Interviewer: The target is a DUF7768 domain-containing protein from Bacillota: MKLVYVCSPYKGDVEYNTSKAQGYCRFVCNQGDLPFAPHLHNTQFLDDSVKEEREDGKFLGLQMLSRSDELWAFGGKISEGMMTEIDAAKGLGIPIMFYSDRCERRGE

The starting binder is an antibody Fv: VH: QVQLQESGPGLVKPSQTLSLTCSFSGFSLSRSGVPMGWIRQPSGKGLEWLAHISSDGDTYYNPSLKSRLTISKDTSKNQVSLKITSVTAADTAVYFCARPLRFSKAFASWGQGTLVTVSS VL: DIQMTQSTSSLSASVGDRVTITCRASQSVGKNLNWYQQKPGKAVKLLIYWRFARPSGVPSRFSGSGSGTDYTLTISSLQQEDFATYFCQQNQSAPLTFGQGTKLEIK

The two are predicted to dock like this:
């Protein structure tokens, strides 16, 4: 069983992006792995509209990423926030897997 | 949006006590408690961390100046203060307050700085 | 105490250049390494924390890296607004310490 950091968009259409992240976590479960989606978790107790609480949530997410086996990036377009997480995974030596918004494995 | 503004005396005579105040808006130092620190920069030189106060009120000081420093907070005024006793010309610097992030402790928000000159 | 050394005090570069600024710690600080940007008349700005993390709003041309005691800040394509002084800082242990700064100037 792998701990999988779920990397997907949040800013913009928050309701849609949250619903998609739940689906990505379900997909990870269906592979027999343990998902963690930072913006499904941290926003339960940190206010993302407050700039410093947004940074706090990002750092808590990075702590979880450092303990994760892999980062799975979902969606076709890589947001600024996703790029920051992808760059962090590279710096940590964490394997990165790319998936479409339909959970289809991609090369990038 | 969090904003920080330092205020200080501008000019202080040697051997006196230097008092600095950091005023802030956009949040409170109450129970949610964001720590606050002080950093100084002598002219043309690097940055020196002086002190910080944690969200629960614990204080931390640079050991090289610890006997001369006092940091405190006033939650009713949204202010954090620093005092430096027995000042010398070596204490001439621009003084910054800066707010570290809760978990990473990186200084994400800084004031513009206030110049303090110690001169006879 | 952990000493941070930026051996280059001044660096000249042109818009569009790739610029690397280095910082050496007297002992490993792991990921507890931050980078700041200072311009005259402006508040100091956090660019990189935790060795490689970018705060929201910092352009992706800024990146951090490092291993052992050697740490770097890279600007992949220098912009006019990037001419400033850059400081590394460790927050592994008190006292918190900064490098001496590297001033990036127009060539």

Where do they meet?

Designer: On a mostly helical surface. The heavy chain's CDR-H3 faces target Glu52, Asp56, Phe59 and Leu60, while the light chain's CDR-L2 reaches from target Glu55 and Lys58 across to Ala88 and Leu92. All structures and effects here are computed predictions, not measurements. Numbering is sequential along each chain and follows no antibody scheme.

Interviewer: Each trial is compared with the best design so far, the parent. What happens with light proline 55 to alanine?

Designer: Predicted binding is essentially unchanged, so the parent stays. In CDR-L2, proline and alanine alike only graze target Glu55 and Lys58. Elsewhere, heavy Leu101 settles against target Glu52 and light Tyr49 gains a hydrogen bond to target Glu55, without evident benefit. The proline ring seems dispensable here.

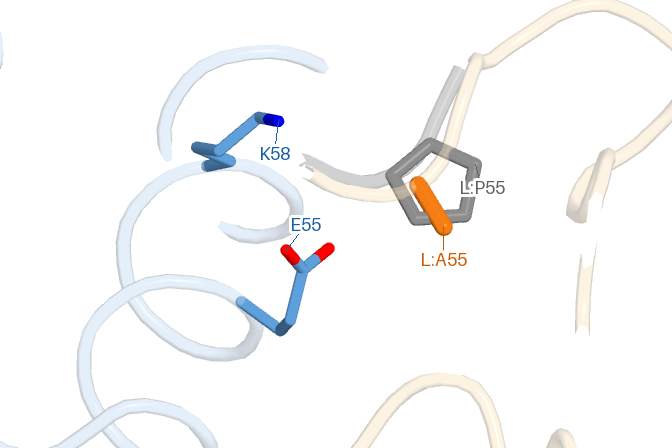
Light proline 55 to alanine, with the old side chain gray, the new one orange, and target Glu55 and Lys58 blue. These views use one predicted model apiece and draw its polar contacts as dashes; the discussion ignores those that don't recur across predictions.

Interviewer: And light tryptophan 50 to leucine?

Designer: That reduces predicted binding. This CDR-L2 tryptophan lies against target Phe59, Leu62 and Gln63. The leucine variant has no reliable modelled placement, so I can only infer that a smaller side chain cannot cover the patch as the broad ring does.

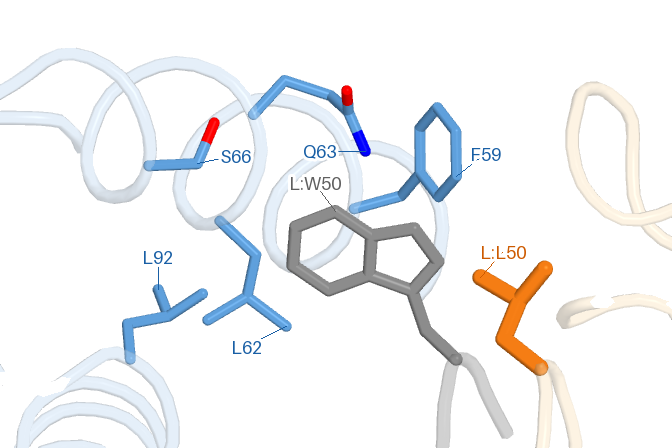
Light tryptophan 50 to leucine, with target Phe59, Leu62, Gln63, Ser66 and Leu92.

Interviewer: What about light arginine 54 to leucine, in the same loop?

Designer: Predicted binding holds about level, and the swap is not kept. The arginine's salt bridge to target Asp87 goes, leucine merely brushes target Lys58, and light Tyr49 gains its hydrogen bond to target Glu55. That salt bridge appears not to be essential.

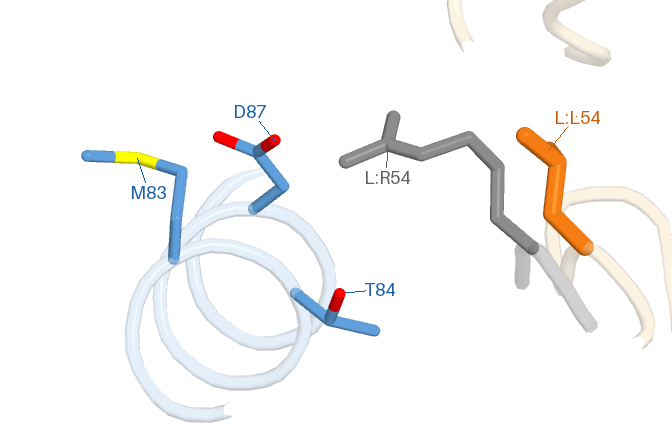
Light arginine 54 to leucine, with target Met83, Thr84 and Asp87.

Interviewer: And light arginine 54 to tyrosine?

Designer: Predicted binding is sharply reduced, and the complex is too uncertain to read contacts from. Since leucine gives up the bridge to target Asp87 harmlessly, lost charge is unlikely to be the whole cause. The bulky, rigid ring may fit poorly.

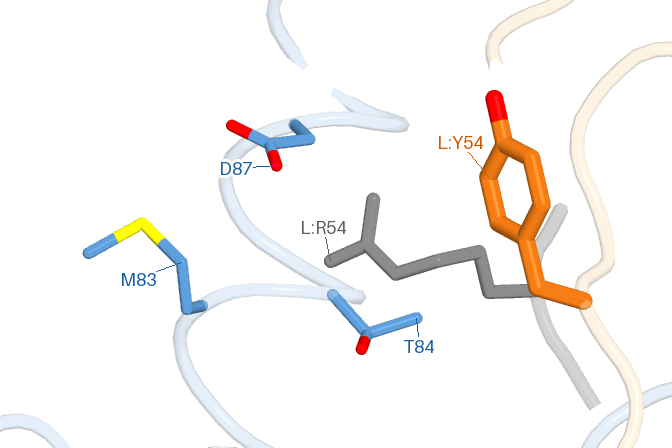
Light arginine 54 to tyrosine, with target Met83, Thr84 and Asp87.

Interviewer: How does light serine 56 to asparagine fare?

Designer: It leaves predicted binding much the same, and the parent stands. Both small polar residues hydrogen-bond from CDR-L2 to target Glu55 and Lys58, with a backbone bond to Glu55 too. Light Tyr49 gains contact with target Glu55, and light Arg54 a backbone hydrogen bond with target Lys58, to no clear advantage.

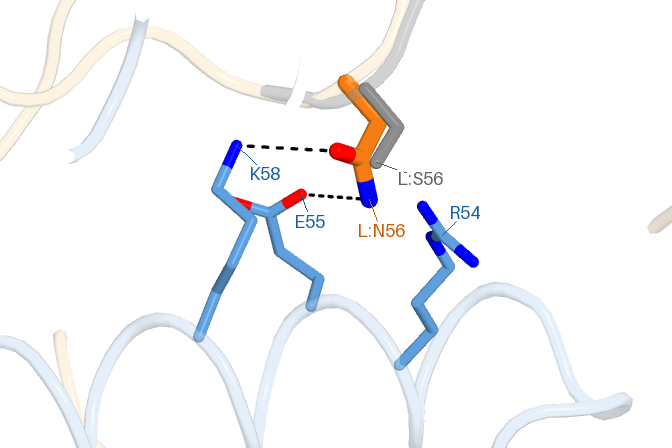
Light serine 56 to asparagine, with target Arg54, Glu55 and Lys58.

Interviewer: What does heavy phenylalanine 103 to histidine do?

Designer: It reduces predicted binding. The phenylalanine, in CDR-H3, rests on target Asp56, Phe59 and Leu60. No dependable arrangement emerges for histidine, but its smaller, more polar ring is probably a poorer partner for this largely hydrophobic patch.

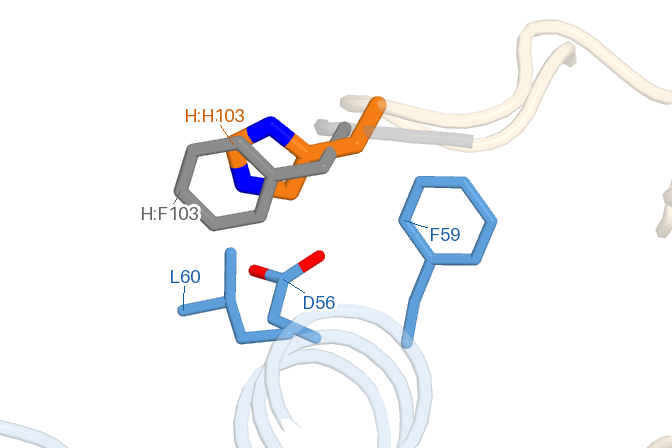
Heavy phenylalanine 103 to histidine, with target Asp56, Phe59 and Leu60.

Interviewer: And next door, heavy serine 104 to proline?

Designer: Predicted binding is reduced. Serine sits against target Phe59, whereas the proline variant cannot be placed with confidence. Proline restricts the backbone and removes its amide hydrogen, which might distort CDR-H3, and its ring may need more room.

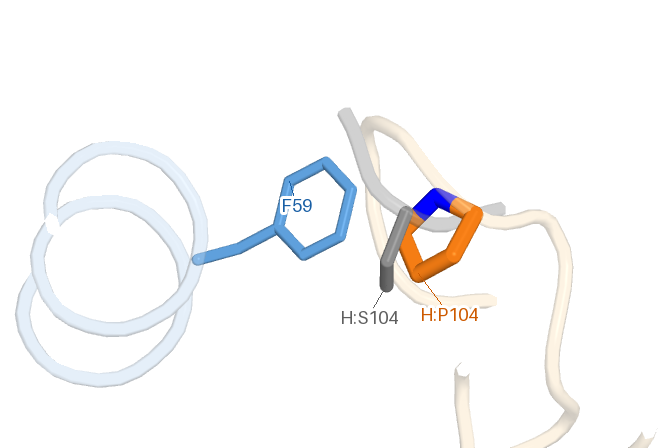
Heavy serine 104 to proline, with target Phe59.

Interviewer: What about light arginine 51 to serine?

Designer: Predicted binding is greatly improved, and this becomes the parent. The CDR-L2 arginine only skims target Gly91, and serine makes no lasting target contact. Light Tyr49 gains its hydrogen bond to target Glu55, while light Arg54 loses its bridge to target Asp87. These contacts don't explain the gain, since that hydrogen bond also appears in neutral trials. Perhaps removing a long, charged side chain lets the loop settle.

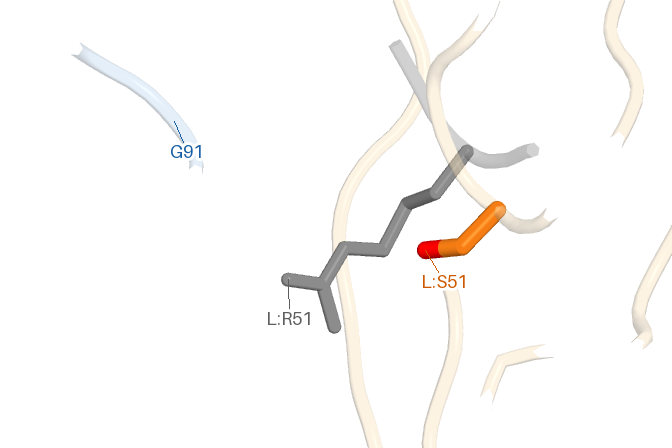
Light arginine 51 to serine, with target Gly91.

Interviewer: On that parent, what comes of light phenylalanine 52 to leucine?

Designer: Predicted binding improves, and the swap is carried forward. From CDR-L2, phenylalanine touches target Ala88 and Leu92. Leucine keeps both and adds target Gly91, and light Arg54 regains its bridge to target Asp87. A more compact hydrophobic group may nestle closer to this helix.

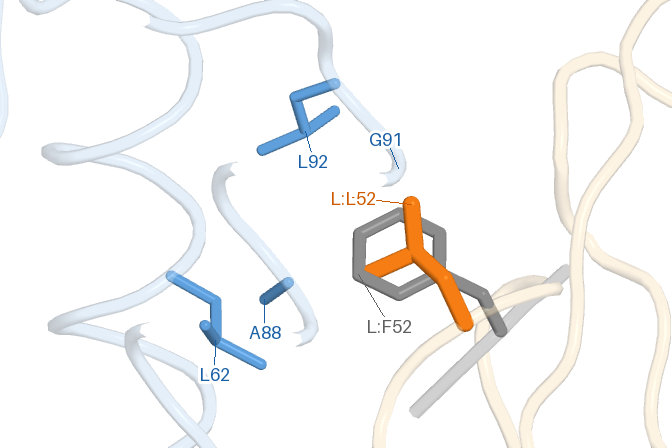
Light phenylalanine 52 to leucine, with target Leu62, Ala88, Gly91 and Leu92.

Interviewer: And heavy arginine 31 to asparagine?

Designer: This swap reduces predicted binding. The CDR-H1 arginine forms a salt bridge with target Glu53, while asparagine holds no steady contact. It probably lacks both the reach and the charge for this acidic stretch.

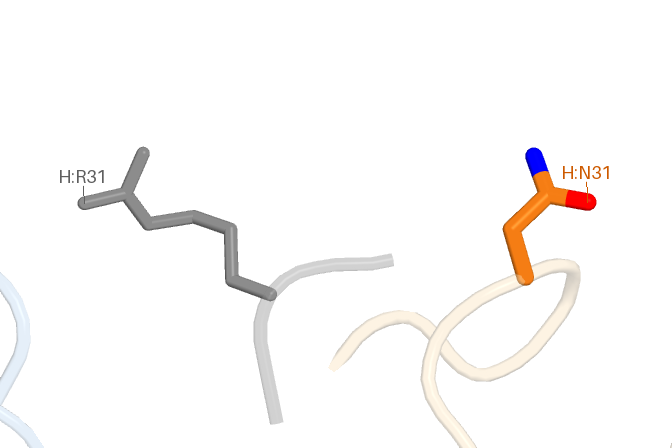
Heavy arginine 31 to asparagine, with the old binder laid onto the new pose and no target residue close enough to draw.

Interviewer: How about heavy leucine 101 to serine?

Designer: There is little change in predicted binding, so leucine stays. Its contact from CDR-H3 to target Glu55 disappears with serine, as does the hydrogen bond from light Tyr49 to that glutamate. Neither seems to contribute much.

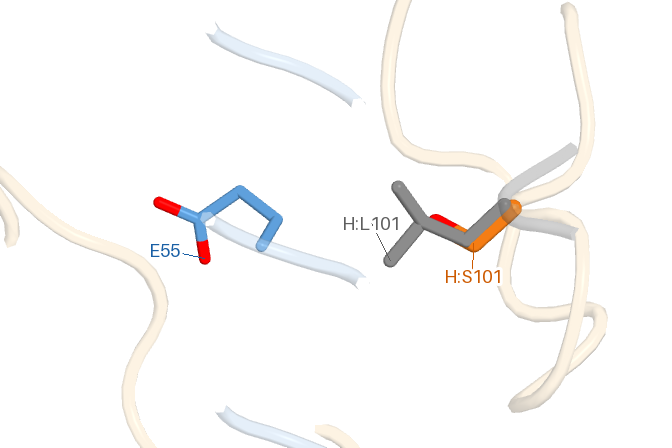
Heavy leucine 101 to serine, with target Glu55.

Interviewer: What happens with heavy serine 104 to isoleucine?

Designer: Predicted binding is reduced. Both residues lie against target Phe59, so the contacts offer no explanation. Taken with the proline trial, this suggests that the position prefers a small side chain, or possibly serine's hydroxyl.

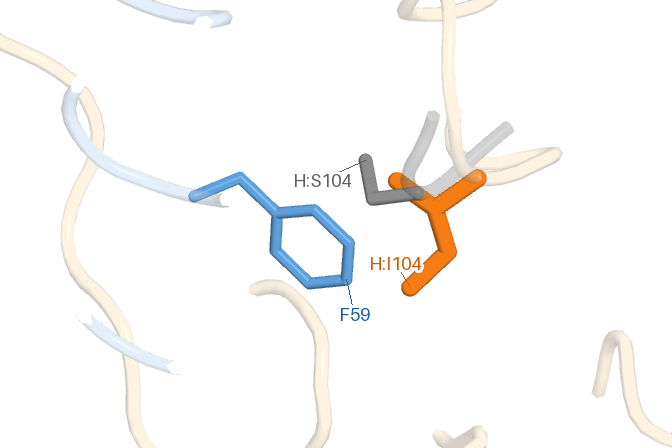
Heavy serine 104 to isoleucine, with target Phe59.

Interviewer: And light serine 56 to tyrosine?

Designer: That improves predicted binding, giving a new parent. Serine's side-chain hydrogen bonds to target Glu55 and Lys58 go, but the backbone bond to Glu55 remains, and tyrosine lies against target Arg54, Glu55 and Lys58. These charged residues have nonpolar stems that a ring can cover, which may be why tyrosine helps where asparagine makes no difference.

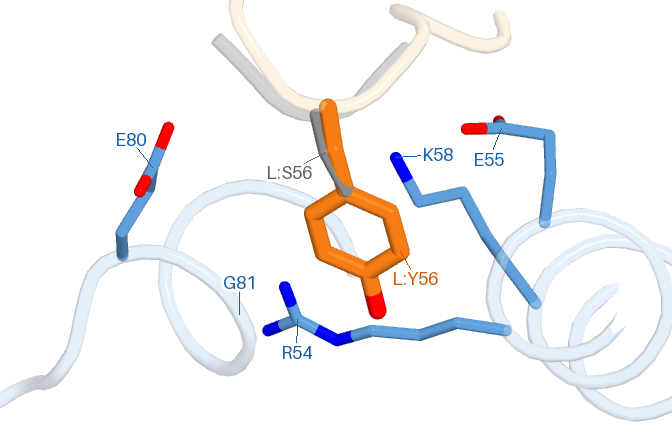
Light serine 56 to tyrosine, with target Arg54, Glu55, Lys58, Glu80 and Gly81.

Interviewer: What does light leucine 52 to tryptophan do?

Designer: It greatly reduces predicted binding. Tryptophan keeps target Ala88 and Leu92 but trades Gly91 for Leu62. Light Tryptophan 50 loses contact with target Leu92, and a new salt bridge from heavy Arg102 to target Glu53 does not compensate. The large ring probably crowds its neighbours, consistent with leucine also outdoing phenylalanine.

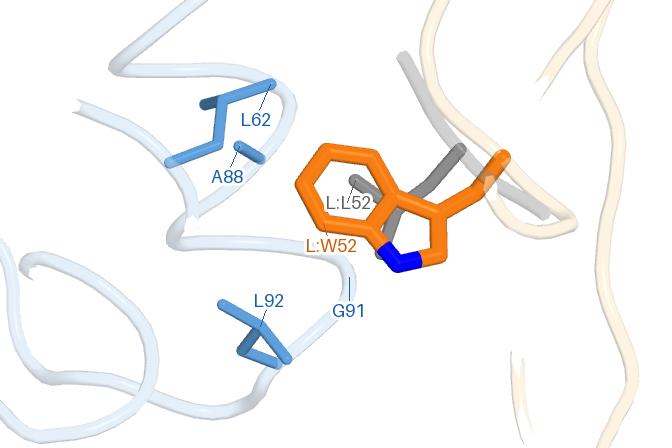
Light leucine 52 to tryptophan, with target Leu62, Ala88, Gly91 and Leu92.

Interviewer: And light proline 55 to glutamine?

Designer: Predicted binding is strongly reduced. Either residue only grazes target Glu55 and Lys58. Light Tyr49 stops resting against target Glu55, and heavy Arg102 gains a bridge to target Glu53, which hardly explains so large a drop. Alanine is tolerated, though on an earlier parent, so the longer polar side chain may disturb the loop.

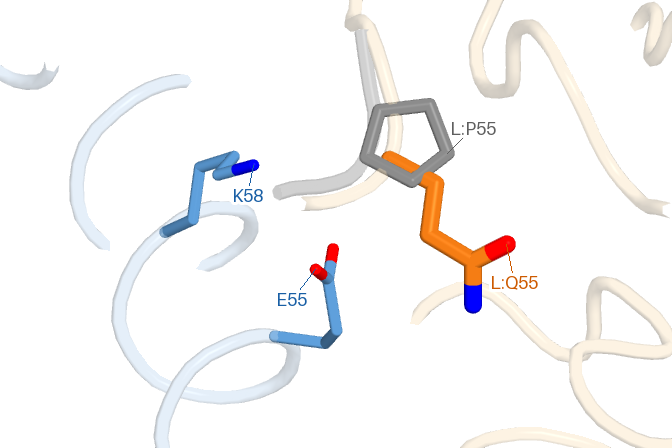
Light proline 55 to glutamine, with target Glu55 and Lys58.

Interviewer: Which design ranks best overall?

Designer: The one with light arginine 51 to serine, light phenylalanine 52 to leucine and light serine 56 to tyrosine. Its predicted binding is greatly improved over the start, and its interface is modelled with confidence: VH: QVQLQESGPGLVKPSQTLSLTCSFSGFSLSRSGVPMGWIRQPSGKGLEWLAHISSDGDTYYNPSLKSRLTISKDTSKNQVSLKITSVTAADTAVYFCARPLRFSKAFASWGQGTLVTVSS VL: DIQMTQSTSSLSASVGDRVTITCRASQSVGKNLNWYQQKPGKAVKLLIYWSLARPYGVPSRFSGSGSGTDYTLTISSLQQEDFATYFCQQNQSAPLTFGQGTKLEIK

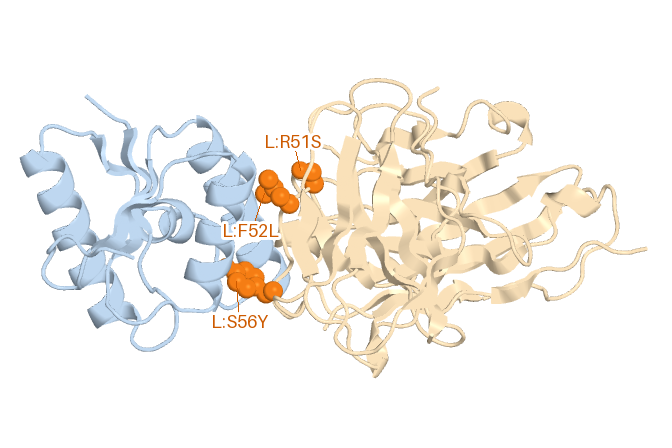
The whole final complex, with the target pale blue, the binder pale orange and the side chains that differ from the start as orange spheres.

Interviewer: So what does this target want from a binder?

Designer: The predictions favor aromatic cover around target Phe59, from heavy Phe103 and light Trp50, with a small serine at heavy 104. They also favor positive charge facing the acidic helix. Heavy Arg31 pairs with target Glu53, and heavy Arg99 and Arg102 pair with target Glu52 and Asp56, though those two arginines go untested.

On the light chain, they favor serine over arginine at 51, a compact hydrophobic residue at 52, proline or alanine at 55, and tyrosine at 56. Light 54 tolerates leucine, and heavy 101 tolerates serine. They argue against leucine at light 50, large rings at light 52 or 54, glutamine at light 55, asparagine at heavy 31, histidine at heavy 103, and proline or isoleucine at heavy 104.